Swapping side chains on a minibinder for a CII-like protein

The target is a phage-associated CII-like protein from Lactobacillaceae.

Target sequence: MSDEGKVISFINMKGGVGKTTLTKEIGYHLATVKNLKVLLVDVDPQINLTQSVFRKFGFAPSESIAHSMEKSEETGSYRNIKVTKASIQNILNGNISNQNPTSDYTKAIVDIPNTNLSIIPDEFGLDFTNRNLNGGQLENGLYNFIYKNNLKNKFDYILIDCPPTYSSYTISALKPSDYYIIPVRPEAYSILGVNMLEEVIKQIKNENEVYFRDRSLRNLGIILSGVKENARKGIENLIEDIVSSSVLKDNNIEIFKNRFLYNPSLQSNMAYFITDGRAEKISKPNLNDLTNELLSRIKHMEGEKNE

Starting minibinder: TFREFFNMMFRYQNALDDAAERGDDEDVAEIEDEFFDALDEYARNHPEIADLARSTIEFLRARR

Every structure and binding outcome here comes from a computer prediction, not from a measurement.

The starting design is our first reference. On binder helix 1, F2A shrinks a ring resting on target Q203, and L16Q replaces a leucine against target Y189. Is predicted binding increased, decreased or unchanged?

Result: Greatly decreased. The binder shifts to a different pose, with A2 on target Y166 and Q16 hydrogen-bonding to target Y189. Either swap could be behind the shift.

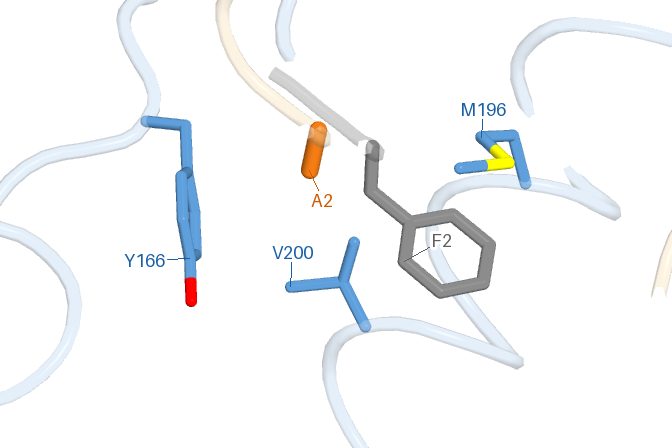
F2A near target Y166, M196 and V200, with the old binder laid onto the new pose (old side chain gray, new one orange, target residues blue). The close-ups each come from a single predicted structure, whose polar contacts are dashed; the description keeps to bonds found in a majority of the models.

Also on helix 1, F6I replaces a ring lying against target Y166, M196, E199 and V200, while A20Q lengthens a residue grazing target A188. Does predicted binding drop?

Result: No, it holds about steady, and the reference stays. Binder I6 keeps all those partners except E199, and Q20 rests on target A188. Binder F2 picks up target Y166, E199 and V200, perhaps covering for the lost ring.

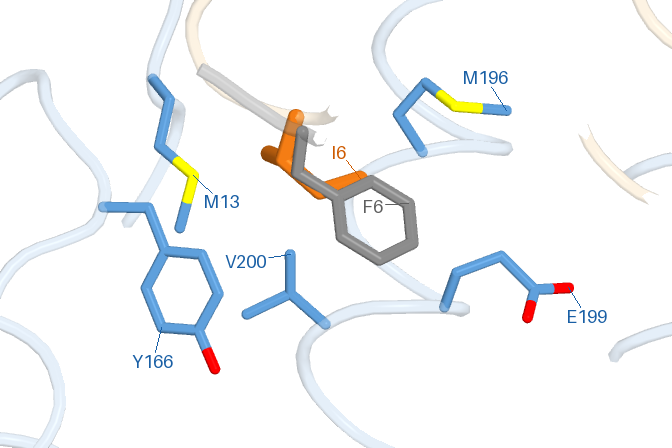
F6I among target M13, Y166, M196, E199 and V200.

The next mutant combines R3M, Q13M and L16Y on helix 1 with L52Y on helix 3. Binder R3 forms a salt bridge with target E139 and a hydrogen bond with S168. Binder Q13 bonds to the backbone of target Y189, L16 leans on that tyrosine, and L52 meets target E199. Is this predicted to be affinity-enhancing, affinity-reducing or neutral?

Result: Affinity-reducing. All the new side chains touch the target, but neither methionine reproduces the polar bonds it replaces, and binder E32 loses its hydrogen bond to target Y189. Hydrophobic contact apparently fails to repay those losses.

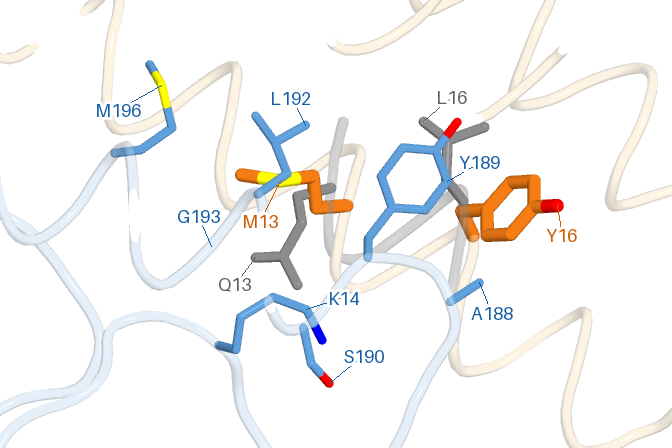
Q13M and L16Y beside target A188, Y189, L192 and G193.

On helix 1, binder N7 hydrogen-bonds to the backbone of target Y166, and F10 nestles against target M13, M196 and V200. How does an N7H, F10V mutant compare with the reference?

Result: It is predicted to bind far more weakly. Binder H7 only brushes target Y166, and V10 reaches only target M13. Valine is probably too short for this hydrophobic patch, though the missing hydrogen bond may matter too.

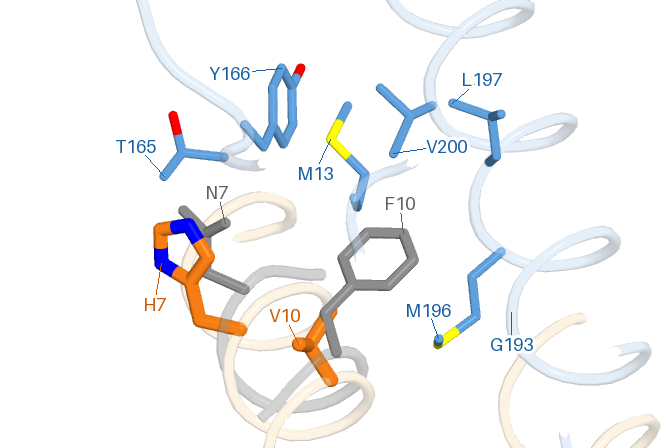
F10V and N7H with target M13, Y166, M196 and V200.

Now R3K, F6D and F10L alter the arginine paired with target E139 and both rings on target M196 and V200. V28S changes a helix 2 residue skimming target Y189. Would I regret ordering this mutant?

Result: Probably; predicted binding gets much worse. No reliable pose emerges, so there are no contacts to read. The cost of burying a charged aspartate in a hydrophobic patch is one plausible cause.

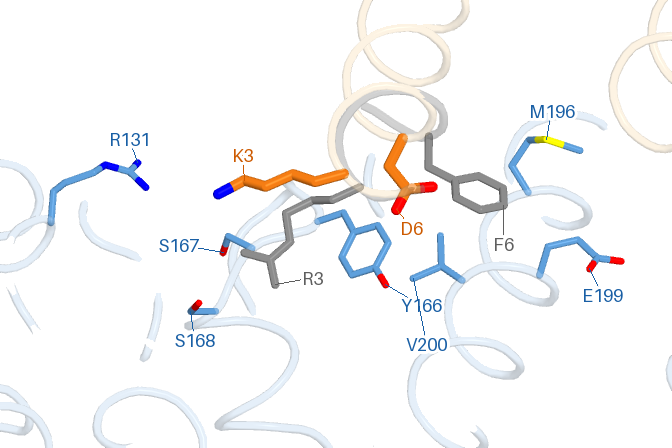
F6D and R3K, laid onto the earlier design's pose, near target Y166, S168, M196 and V200.

F2K puts a lysine where the binder's ring meets target Q203. On helix 3, F59Y adds a hydroxyl to a ring touching target I191, L192 and V247. Does the pair make the binder stick better?

Result: Yes, predicted binding improves, and this becomes the reference. Binder K2 still meets target Q203, Y59 keeps target I191 and L192, and binder E21 gains a salt bridge with target R185. More polar side chains may suit these spots, but neither swap can take sole credit.

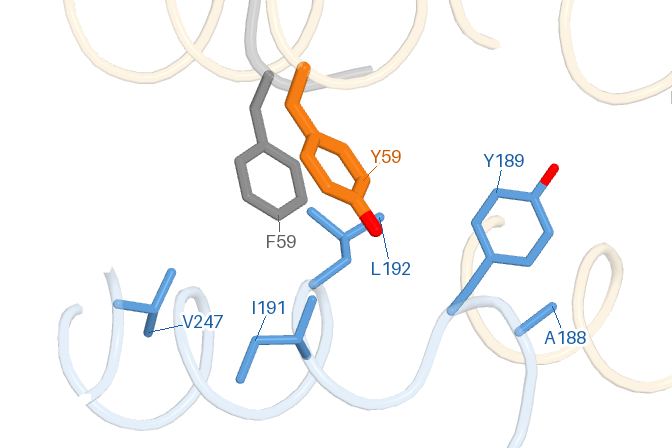
F59Y beside target I191, L192 and V247.

R3Q removes the charge facing target E139, M9P replaces a helix 1 methionine on target M196, and L16M and L60D change leucines that meet target Y189 from helices 1 and 3. Is predicted binding increased, decreased or unchanged?

Result: Sharply decreased. The binder cannot be placed with confidence. Proline tends to break helices and aspartate is a poor substitute for leucine, so both the fold and the interface may suffer.

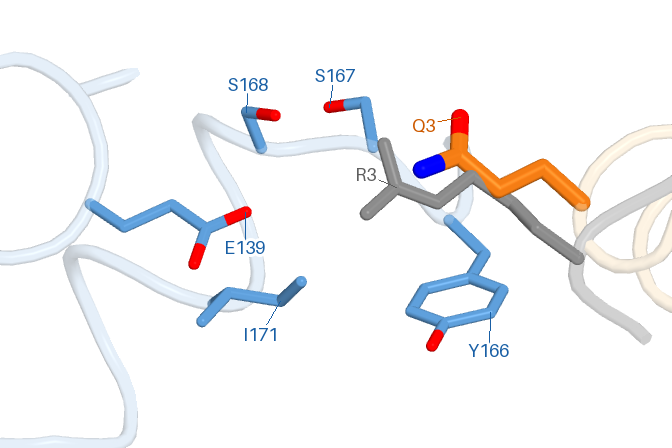
R3Q with target E139, Y166, S167 and S168.

M8Q on helix 1 and E30R on helix 2 change residues with no consistent target contact. Does predicted binding drop?

Result: No, it climbs, and both swaps join the reference. Neither new residue settles on the target, so direct contacts do not explain the gain. Elsewhere, binder K2 forms a salt bridge with target E207, while binder Q13 and F35 reach target M196 and L192, respectively.

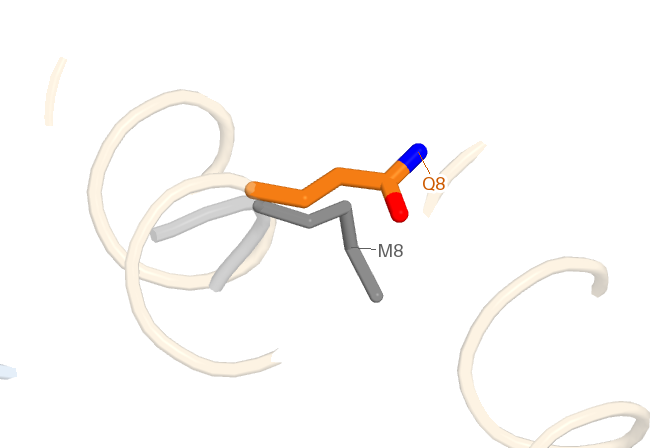
M8Q, with no target residue close enough to draw.

F6S and F10V shrink the binder rings covering target Y166, M196 and their neighbors. Q13I removes the amide bonded to target Y189, and T56L enlarges a helix 3 residue on target L192. Should we expect an affinity-enhancing, affinity-reducing or neutral mutant?

Result: Strongly affinity-reducing, by prediction. Binder S6 keeps only target Y166, and V10 only target M13. Binder I13 meets target K14 and L192, while L56 moves to target M196. Stripping both rings likely leaves the hydrophobic patch poorly covered.

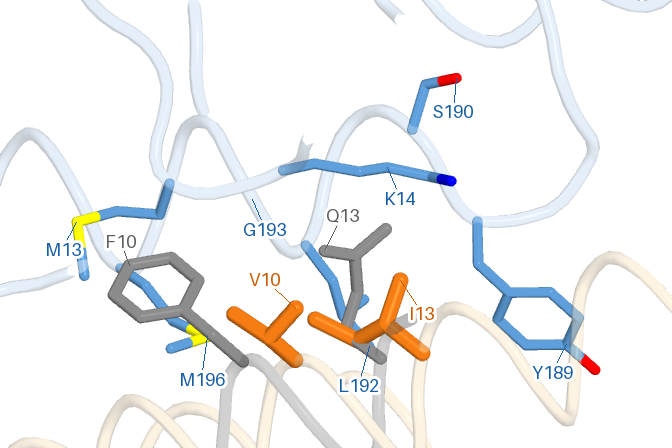
Q13I and F10V near target M13, K14, L192 and M196.

A20V enlarges a binder residue just within reach of target A188 and Y189, while L60A trims a leucine resting on Y189. How does this mutant bind compared with the reference?

Result: It is predicted to bind much as the reference does, and is not kept. Binder V20 settles against both target residues, while A60 nearly loses touch. The gain and loss may cancel.

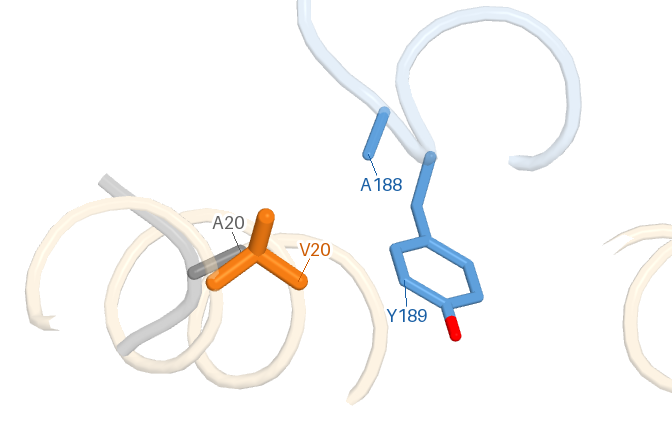
A20V beside target A188 and Y189.

Binder D17, on helix 1, pairs with target K14 and hydrogen-bonds to the backbone of target A188 and Y189, despite the like charge of E187 nearby. Binder Y59 lies on target I191 and L192. Would I regret ordering D17V with Y59W?

Result: Probably; modelled binding gets worse. Binder W59 adds contact with target Y189, but V17 merely rests against target K14, E187 and Y189. Valine offers neither a salt bridge nor side-chain hydrogen bonds, a loss that plausibly outweighs the larger ring.

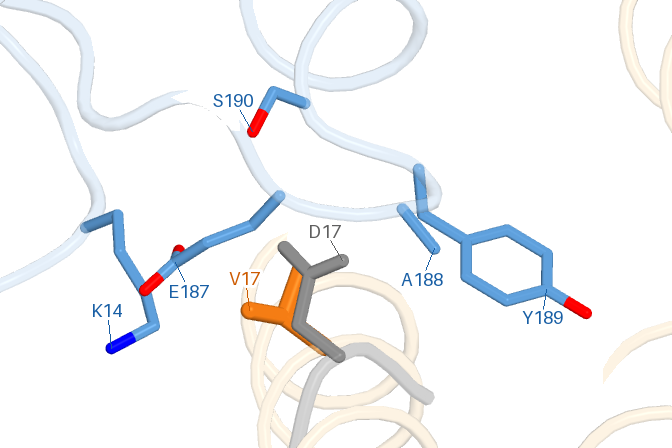
D17V with target K14, E187, A188 and Y189.

At the end of helix 3, binder L60 and R63 both touch target Y189, and R63 hydrogen-bonds to the backbone of target A188. Do L60M and R63L make the binder stick better?

Result: No, they make predicted binding worse. Binder M60 turns to target L192, L63 makes only glancing contact, and the salt bridges from binder K2 and D17 disappear. Losing the backbone bond may loosen the hold on this target loop.

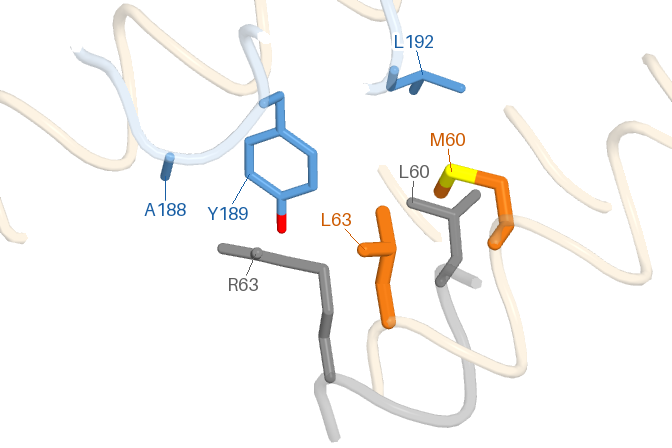
R63L and L60M near target A188, Y189 and L192.

F6L replaces the binder ring on target Y166, E199 and V200. With it come L16A, L60V and R63L, all at positions touching target Y189. Is predicted binding increased, decreased or unchanged?

Result: Decreased by a wide margin. Binder L6 still meets the hydrophobic patch and V60 keeps target Y189, but A16 lets go and L63 only grazes target A188. Binder R3 also loses its bonds to target E139 and S168. Several weakened contacts probably add up.

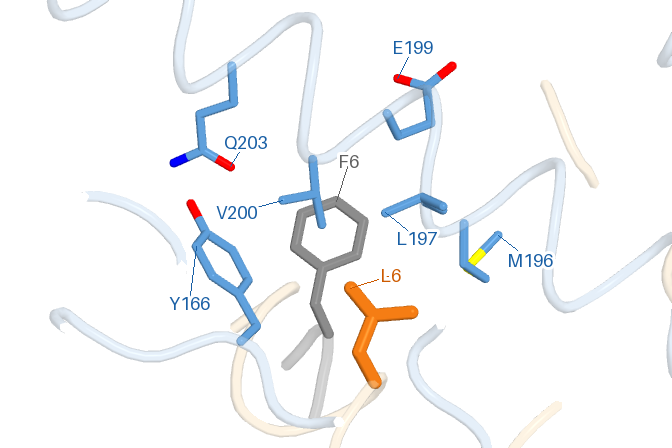
F6L among target Y166, M196, E199 and V200.

Binder F10 spans target M13, G193, M196, L197 and V200, while Q13 bonds to the backbone of target Y189. With F10I and Q13V, does predicted binding drop?

Result: Yes, it drops. Binder I10 retains only target M13 and M196, and V13 loses the hydrogen bond and its contact with target G193. These beta-branched residues have less reach and suit helices less well, and either drawback could contribute.

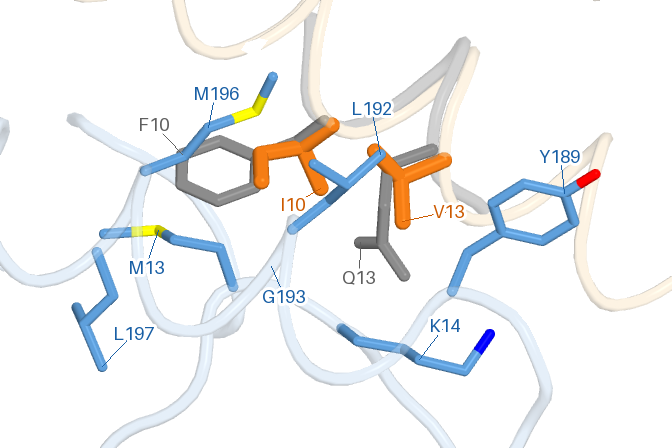
Q13V and F10I with target M13, Y189, G193 and M196.

M9A shortens the binder methionine on target M196, and T56I replaces the threonine on target L192. Q13K and R63K change the residues bonded to the backbone of target Y189 and A188, respectively. Is the prediction affinity-enhancing, affinity-reducing or neutral?

Result: Affinity-enhancing, and all four swaps enter the reference. Binder A9 still touches target M196, and I56 spans target L192 and M196. Binder K13 keeps glutamine's packing without its hydrogen bond, while K63 preserves the bond to target A188. Better hydrophobic packing may help, though no swap is tested alone.

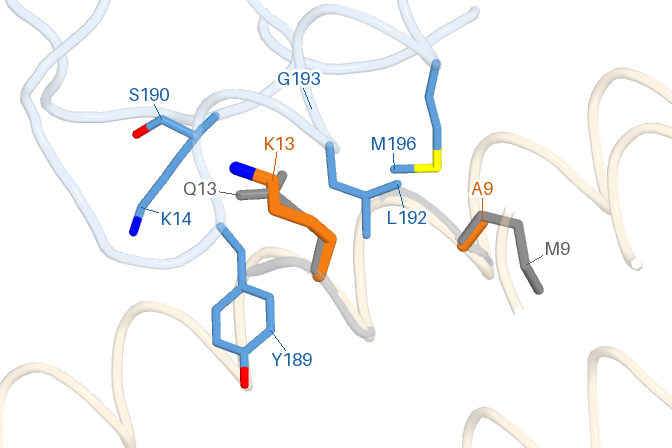
Q13K and M9A near target Y189, L192, G193 and M196.

K2E reverses a binder charge beside target Q203, while L16A and L52I change leucines on target Y189 and E199. A29D alters a helix 2 position without lasting target contact. How does this mutant compare with the reference?

Result: Its predicted binding is about the same, so the reference stays. Binder E2 keeps target Q203 despite the like charge of E207, and A16 still touches target Y189. Binder I52 makes only faint contact, and D29 stays clear. These positions seem tolerant in this setting.

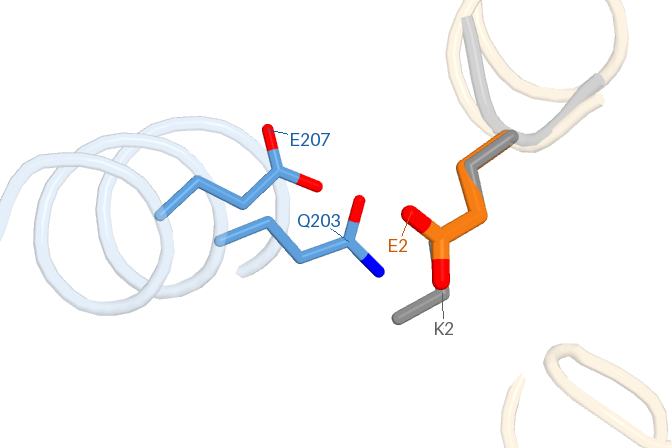
K2E beside target Q203 and E207.

The best design overall carries F2K, M8Q, M9A, Q13K, E30R, T56I, F59Y and R63K. It is predicted to bind far better than the start, with a confidently modelled interface.

Final sequence: TKREFFNQAFRYKNALDDAAERGDDEDVARIEDEFFDALDEYARNHPEIADLARSIIEYLRAKR

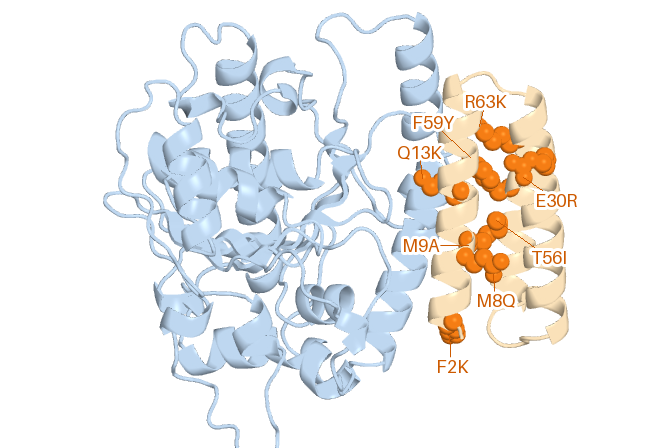
The final complex, with the target pale blue, the binder pale orange and side chains that differ from the start as orange spheres.

For this target, the predictions favor large hydrophobic side chains on binder helix 1 covering target M13, Y166, M196 and V200. Every mutant that replaces binder F10 fares worse, though always alongside other swaps, while position 6 can accept isoleucine when F2 is present. From helix 3, I56 and Y59 extend the cover over target I191, L192 and M196.

Around that patch, they favor keeping polar anchors: binder R3 for target E139 and S168, N7 for the backbone of target Y166, D17 for target K14 and the loop backbone at A188 and Y189, and arginine or lysine at 63 for target A188. Glutamine or lysine fits binder position 13, and positions 2, 16 and 20 allow some variety. The predictions argue against shrinking both central rings, trading polar anchors for hydrophobic residues, or putting proline or a buried aspartate into the binding face.